# Side-chain substitutions in a minibinder against the TipAS antibiotic-recognition domain

The target is a TipAS antibiotic-recognition domain-containing protein from Bacillota: MLANKEIQVEDLNEKATESRQFLQSLSDAHKNGWAVTDEKLHDLIEKHLNFLNSHGLNIDAKSFVSQTRFFLEDDFHRNMLERQQLGLCYYLCIAAETYASLK

The starting design is an 87-residue minibinder: MSLRETLAERFEKVVDDSGEYKSDTGWKAFLIFFLIYKEMGPAKKKDQKEVLRKAVKELKKLTKKMSKKEAKLIKKIIKVMEEEIAK

Structure prediction before any mutation:
Amino acid sequence: MLANKEIQVEDLNEKATESRQFLQSLSDAHKNGWAVTDEKLHDLIEKHLNFLNSHGLNIDAKSFVSQTRFFLEDDFHRNMLERQQLGLCYYLCIAAETYASLK
Amino acid sequence: MSLRETLAERFEKVVDDSGEYKSDTGWKAFLIFFLIYKEMGPAKKKDQKEVLRKAVKELKKLTKKMSKKEAKLIKKIIKVMEEEIAK
Repeated sequence: MLANKEIQVEDLNEKATESRQFLQSLSDAHKNGWAVTDEKLHDLIEKHLNFLNSHGLNIDAKSFVSQTRFFLEDDFHRNMLERQQLGLCYYLCIAAETYASLK
Repeated sequence: MSLRETLAERFEKVVDDSGEYKSDTGWKAFLIFFLIYKEMGPAKKKDQKEVLRKAVKELKKLTKKMSKKEAKLIKKIIKVMEEEIAK
């Protein structure tokens, strides 16, 4: 189904900018000790998913959990997130799971 | 090691050596690798190289629309992909 989908420069630029901002916000939340149950953290996740869906990803809370689990399992993605902040990849995964449990 | 695991290791080294892991360009690499892996995951081993060939074609188009500095990292990623395809 998605085998013929092509990468587009403008779409990639917007996605990269939003992803960096989202992950920076999560990094800040983690540094400030926000619990994974924090409603403000869940607002950040919801905003992120709304962005992704507006760009055609068709992602819900459950599939977002699957995405964050892939990041944790994949050495490149895990290491990128952990180099941003120690524990960020794990915080993201737990936050995604908690968010999904409330939907 | 699987093709995905080999690519992850080599991509990590390219991004690490560049120092671009916090920049917009580094996060473009993050998304590109995720999209490639998502397509590779269900594919048989032979078909995985075809996913990479298609990705190389699109990435080369992308570099023509980037600044010289930004394209430098993506070109290194393309070179890694081409080398793994050739094996």

The site combines two largely helical stretches of the target, one running from the N-terminus to about Leu23 and the other from Gln67 to Gln84. Binder helix 2 lies against both. Helix 1 and the following loop meet the target between Asp74 and Gln84, while helix 3 touches target Glu6 and Val9.

All structures and binding outcomes described here are computed, not measured. Each mutant is made from, and compared with, the best design so far, called the incumbent, which changes only when a mutant outranks it.

(1) Lys22→Met alters a binder loop residue that rests against target Gln84. Predicted affinity decreases relative to the incumbent. Methionine still touches Gln84, but binder Phe11 and Asp16 lose their packing against target Phe76 and Arg83, respectively, so the cost may lie in a shift of helix 1.

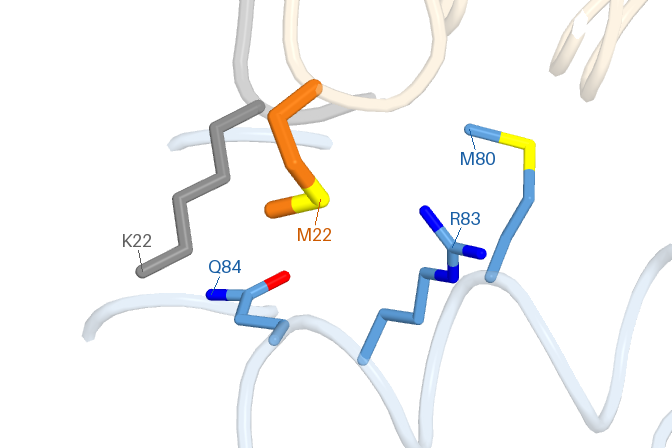
Lys22→Met beside target Met80, Arg83 and Gln84, with the old side chain gray, the new one orange and target residues blue. Only one of the repeated predictions is pictured each time, with dashes for its possible hydrogen bonds; some don't hold up in repeat predictions, and the text doesn't count them.

(2) Ala8→Tyr/Phe34→Val enlarges a helix 1 residue that grazes target Asp74 and Phe76, and removes a helix 2 ring seated among target Gln67, Phe70, Phe71 and His77. With this pair, modelled affinity falls steeply. No reliable bound arrangement emerges. Valine probably underfills the aromatic pocket, although crowding by tyrosine may contribute.

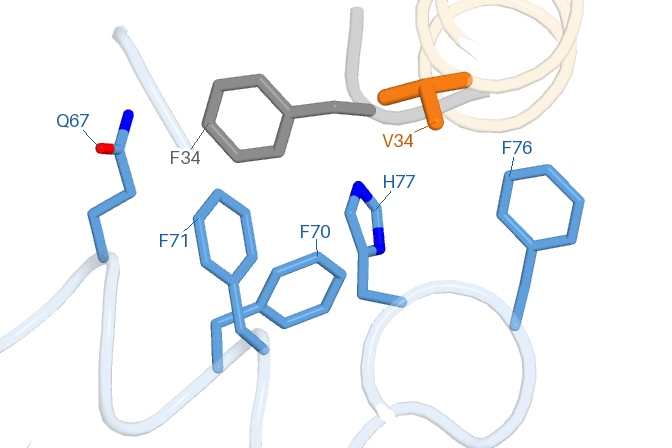
Phe34→Val among target Gln67, Phe70, Phe71 and His77.

(3) Leu31→Lys replaces a helix 2 side chain lying against target Leu12, Lys15 and Ala16. The mutant is predicted to perform far worse than the incumbent. It cannot be placed on the target with confidence, plausibly because a positive charge is forced onto a nonpolar patch beside target Lys15.

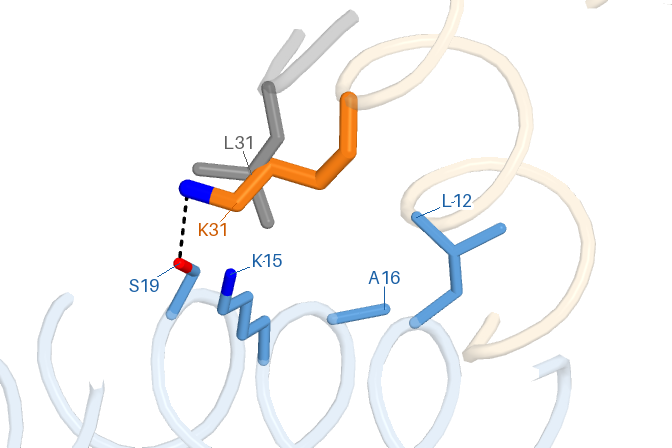
Leu31→Lys beside target Leu12, Lys15 and Ala16.

(4) Ile32→Tyr introduces a ring where helix 2 touches target Leu12. Its computed effect is to weaken binding. Tyrosine reaches target Ile7 as well as Leu12, and binder Lys22 gains a backbone hydrogen bond to target Arg20. These added contacts do not explain the decline.

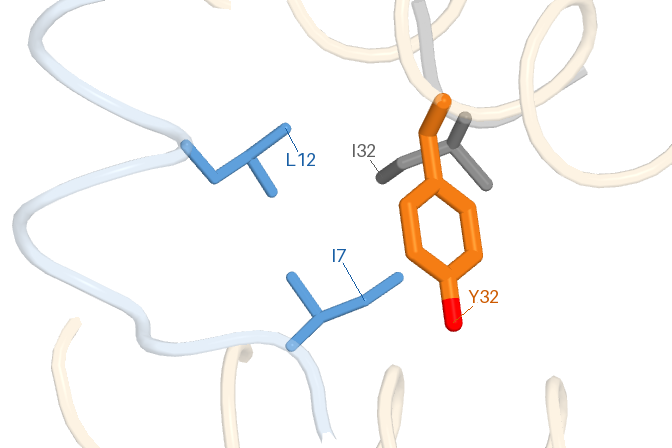
Ile32→Tyr with target Ile7 and Leu12.

(5) Tyr21→Met/Trp27→Ser changes a loop residue resting on target Arg83 and a helix 2 residue spanning target Arg20, Leu23, Met80 and Leu81. Predicted affinity decreases sharply, and no dependable complex is obtained. Small, polar serine probably leaves a hydrophobic hollow unfilled, though the loop substitution may share responsibility.

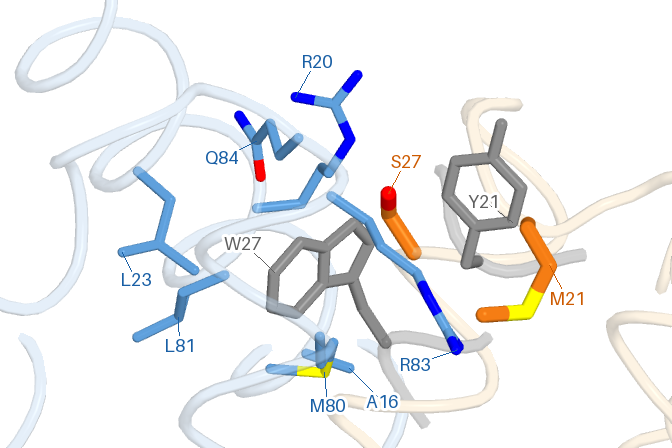
Tyr21→Met/Trp27→Ser with target Arg20, Leu23, Met80, Leu81 and Arg83.

(6) Glu12→Lys/Tyr21→Leu reverses the charge of a helix 1 residue that touches and hydrogen-bonds to target Asn79, and replaces the loop ring on target Arg83. Expected affinity slips. Lysine meets target Phe76 and Asn79 without the hydrogen bond, leucine meets target Met80 and Arg83, and binder Asp16 stops packing against Arg83. A positive charge may suit this surface poorly, but neither substitution is isolated.

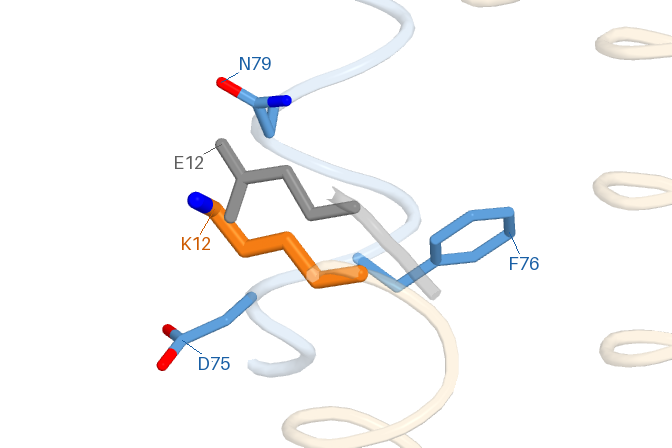
Glu12→Lys near target Asp75, Phe76 and Asn79.

(7) Lys28→Phe replaces a helix 2 lysine that lies along target Leu12, Asn13 and Ala16 and hydrogen-bonds to Asn13. In the prediction, this mutant fares far worse than the incumbent. The ring keeps the same neighbours but cannot make the bond, which suggests that a flexible chain with a polar tip matters here. New helix 3 contacts with target Ile7 and Glu10 do not compensate.

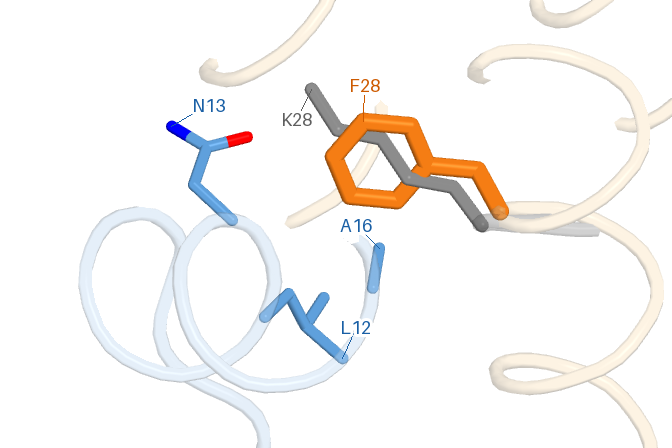
Lys28→Phe against target Leu12, Asn13 and Ala16.

(8) Asp24→Glu/Tyr37→Asp lengthens a helix 2 acid paired with target Arg20 and removes a ring from target Phe70. Together they leave predicted binding about as it is. Glutamate keeps the salt bridge and adds a hydrogen bond to target Thr17, while aspartate still touches Phe70. Binder Arg4 loses its salt bridge to target Asp74, so gains and losses may cancel.

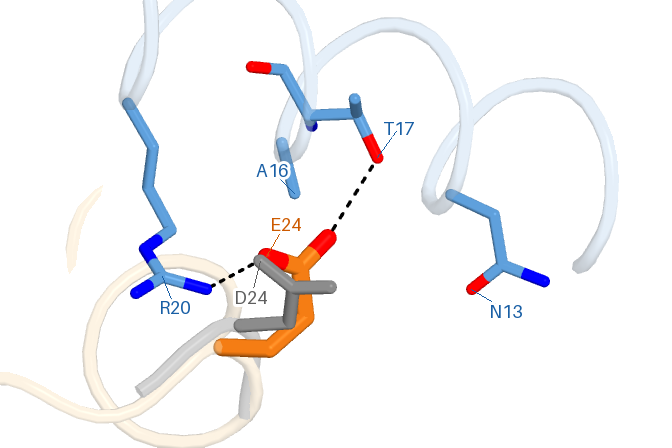
Asp24→Glu near target Thr17 and Arg20.

(9) Glu12→Ile puts a branched hydrocarbon in place of the helix 1 acid bonded to target Asn79. Predicted affinity increases greatly, and this mutant becomes the incumbent. Isoleucine lies against target Asp75, Phe76 and Asn79, and binder Ala8 settles onto Phe76. Nonpolar cover here appears to be worth more than the hydrogen bond, and removing an acid near Asp75 may also help.

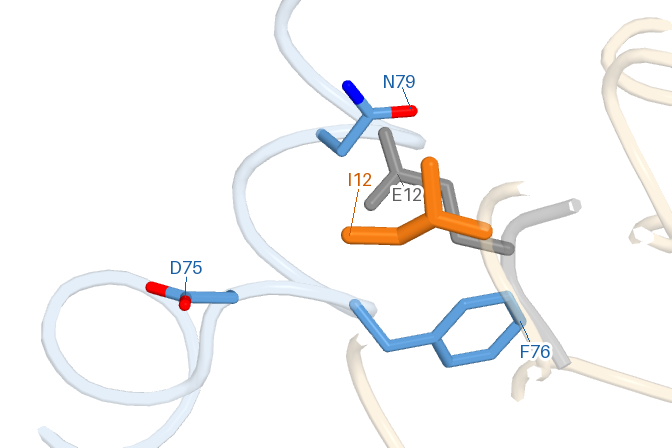
Glu12→Ile near target Asp75, Phe76 and Asn79.

(10) Trp27→Met/Tyr37→Phe alters two helix 2 rings, the first now touching target Arg20, Leu23, Leu81 and Gln84, the second target Phe70. Modelled affinity climbs, and both substitutions are carried forward. Methionine lies against target Ala16, Ser19 and Leu23, while phenylalanine adds target Asp74 and His77 to its contact with Phe70. Either the flexible methionine or the loss of the hydroxyl could improve the fit.

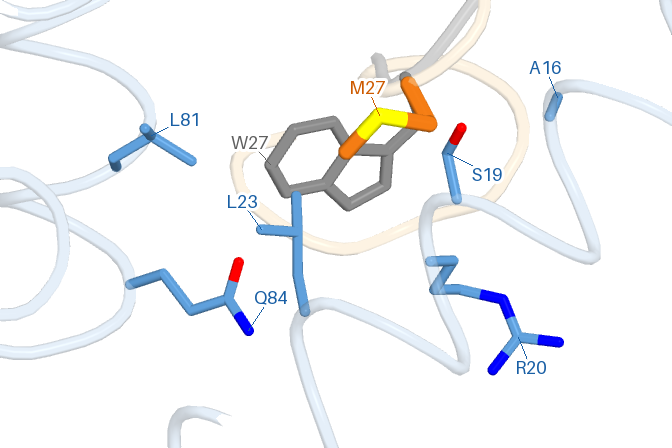
Trp27→Met among target Ala16, Ser19, Arg20, Leu23 and Leu81.

(11) Ala8→Pro/Phe33→Tyr changes residues in helices 1 and 2 that both rest on target Phe76. The mutant is expected to perform far worse than the incumbent. Both positions retain that contact, and tyrosine hydrogen-bonds to target Asp74, but binder Arg4 loses its salt bridge there and binder Phe34 its backbone hydrogen bond to target His77. Proline may distort helix 1, or the new hydroxyl may displace Arg4.

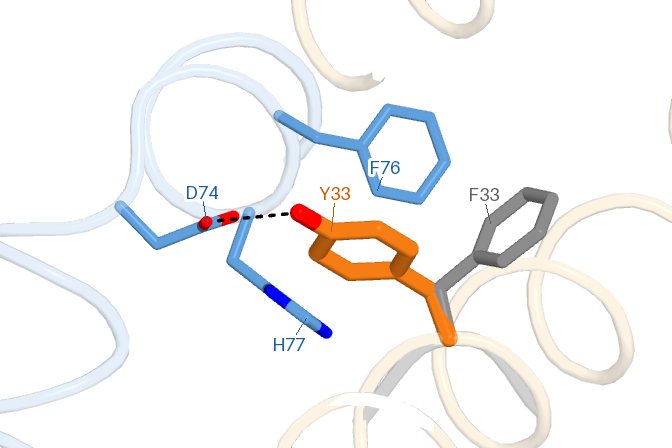
Phe33→Tyr beside target Asp74, Phe76 and His77.

(12) Tyr21→Glu/Met27→Tyr replaces the loop tyrosine, now hydrogen-bonded to target Arg83, and the methionine on target Ala16, Ser19 and Leu23. The pair leaves computed binding essentially unchanged. Glutamate forms a salt bridge with Arg83, and the new tyrosine reaches target Met80 and hydrogen-bonds to Gln84. One workable set of contacts seems to replace another.

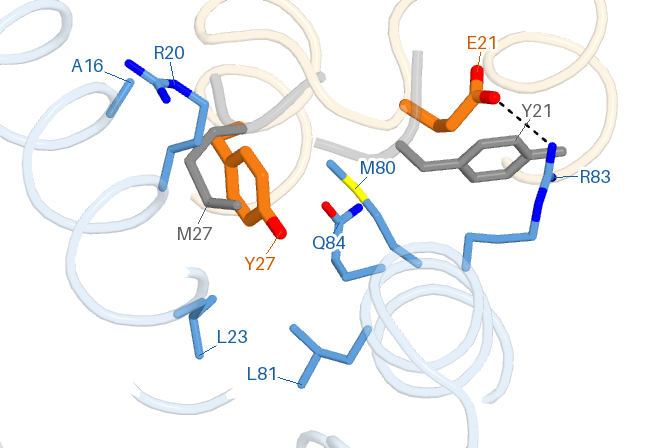
Tyr21→Glu/Met27→Tyr with target Leu23, Met80, Arg83 and Gln84.

(13) Phe34→His puts a more polar ring at the helix 2 position contacting target Gln67, Phe70, Phe71 and His77. Predicted affinity is maintained, and the incumbent stays. Histidine sits against the first three and keeps the backbone hydrogen bond to His77. Together with the earlier valine mutant, this suggests that the pocket prefers a flat ring.

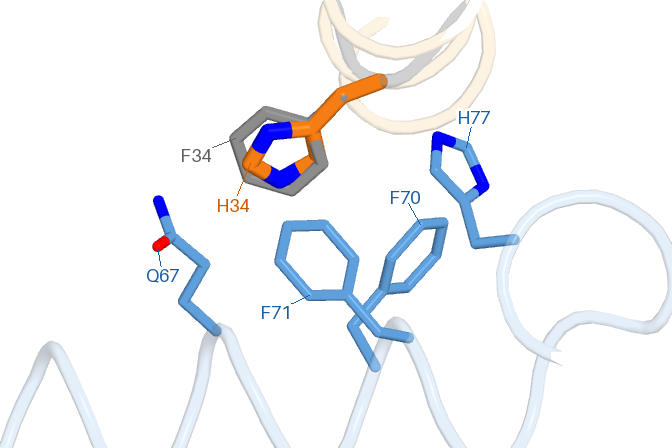
Phe34→His among target Gln67, Phe70, Phe71 and His77.

(14) Glu39→Ser/Lys65→Leu removes a helix 2 acid that touches target Met1 and hydrogen-bonds to Asn4 and the Ala3 backbone, along with a helix 3 lysine that pairs with target Glu6 and touches Val9. Modelled affinity is preserved. Serine only brushes Ala3, while leucine stays on Val9. Polar bonds near the target's N-terminus apparently add little, perhaps because that segment is mobile.

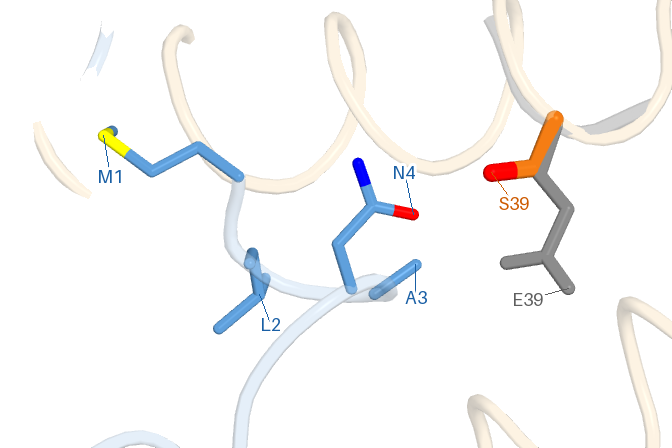
Glu39→Ser near target Met1, Leu2, Ala3 and Asn4.

(15) Leu59→Glu places an acid where helix 3 meets target Leu2. The mutant is predicted to perform on par with the incumbent. Glutamate finds no lasting partner on the target, and other binder contacts with Leu2 and Ala3 disappear, again suggesting that this edge is dispensable.

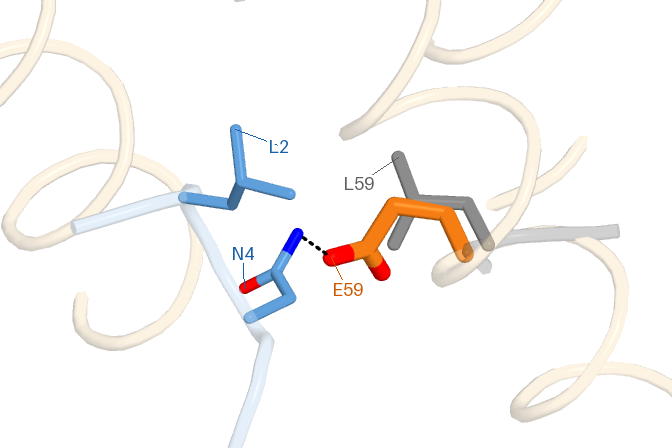
Leu59→Glu near target Leu2 and Asn4.

(16) Asp24→Ile/Phe33→Val replaces the helix 2 acid bonded to target Thr17 and Arg20, and the ring resting on target Phe76. The computed effect is stronger binding, making this the new incumbent. Isoleucine covers target Ala16, Thr17 and Arg20, and valine touches Phe76 and His77. Nonpolar packing may outweigh an exposed salt bridge, or the smaller valine may seat helix 2 better; their shares cannot be separated.

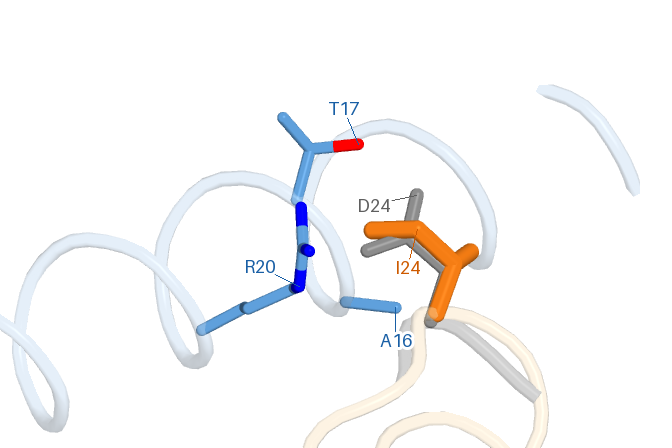
Asp24→Ile against target Ala16, Thr17 and Arg20.

(17) Lys22→Ile/Glu58→Ser changes the loop lysine, which touches target Gln84 and makes a backbone hydrogen bond to Arg20, and a helix 3 acid against target Lys5. Expected affinity holds steady. Isoleucine contacts target Arg20, Leu23 and Gln84, and serine bonds to the backbone of target Leu2. The contacts do not clearly explain why this pair is tolerated when Lys22→Met is not.

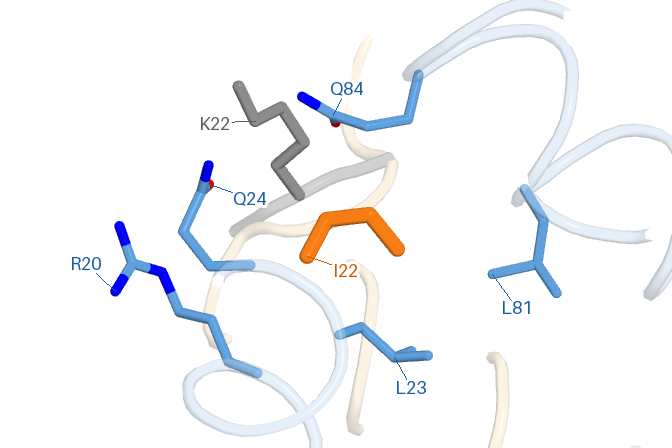
Lys22→Ile near target Arg20, Leu23 and Gln84.

(18) Arg4→Lys/Met27→Tyr alters the helix 1 salt bridge partner of target Asp74 and the methionine lying on target Ala16, Ser19, Arg20 and Leu23. With both in place, predicted affinity is preserved. Lysine scarcely reaches target Phe70 and Asp74, whereas tyrosine keeps methionine's neighbours and hydrogen-bonds to target Gln84. That bond may offset the lost salt bridge, or both may matter little.

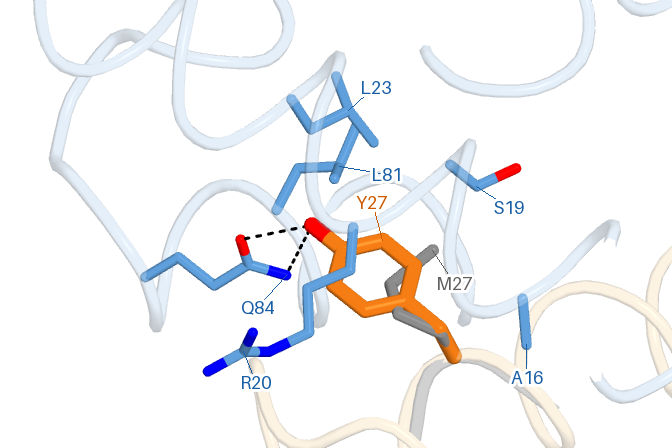
Met27→Tyr among target Ala16, Ser19, Arg20, Leu23 and Gln84.

(19) Ala8→Tyr/Leu35→Ile enlarges the helix 1 alanine, now against target Asp75 and Phe76, and reshapes a helix 2 residue on target Leu2. As modelled, the mutant performs worse than the incumbent. Isoleucine keeps Leu2, but tyrosine touches only Asp75, and binder Ile12 loses contact with target Met80. A bulky ring probably fits poorly at position 8, although it is not tested alone.

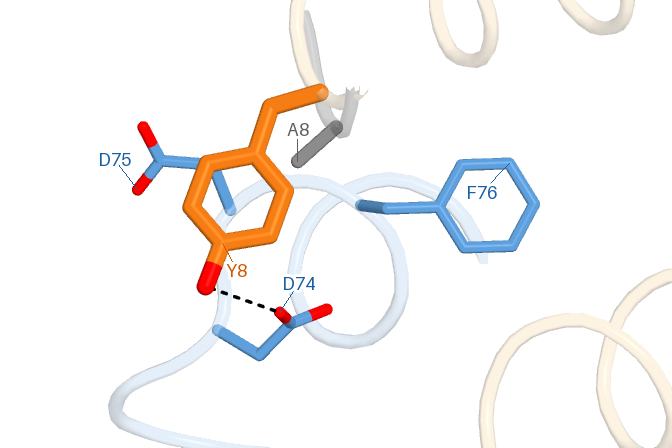
Ala8→Tyr beside target Asp74, Asp75 and Phe76.

The best design overall is mutant 16, which carries Glu12→Ile/Asp24→Ile/Trp27→Met/Phe33→Val/Tyr37→Phe. Its interface is confidently modelled, and its predicted binding is far better than that of the starting design.

Its sequence is: MSLRETLAERFIKVVDDSGEYKSITGMKAFLIVFLIFKEMGPAKKKDQKEVLRKAVKELKKLTKKMSKKEAKLIKKIIKVMEEEIAK

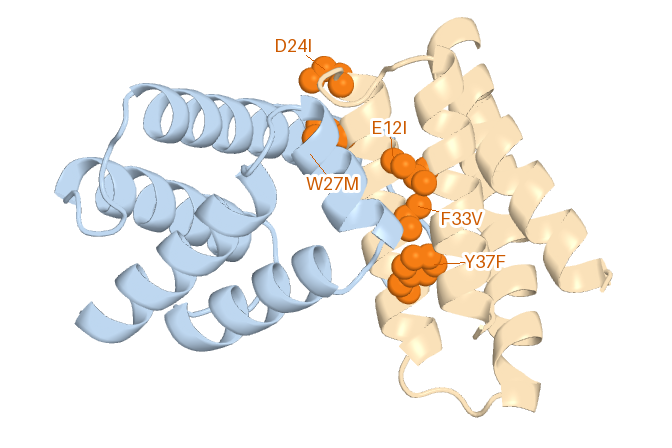
The final complex, with the target pale blue, the binder pale orange and side chains that differ from the start as orange spheres.

The predictions favor a binder that presents a mostly nonpolar face to both helical stretches of the target. The clearest single gain is isoleucine at binder position 12, against target Phe76 and Asn79. On helix 2, they favor Leu31 over target Leu12 and Ala16, Lys28 with its hydrogen bond to target Asn13, and a flat ring at position 34 beside target Phe70 and Phe71. Binder Phe30 also sits centrally, but its contribution is untested.

Paired substitutions support, less directly, methionine or an aromatic residue at binder position 27, isoleucine at 24, valine at 33 and phenylalanine at 37, with alanine retained at 8. Contacts with the target's first few residues appear freely adjustable.

The predictions disfavor lysine at binder position 31, phenylalanine at 28, tyrosine at 32 and methionine at 22. Small side chains at 27 or 34, and tyrosine or proline at 8, are probably also best avoided. In these models, a side chain whose shape fits the target's nonpolar patches generally counts for more than an added hydrogen bond or salt bridge.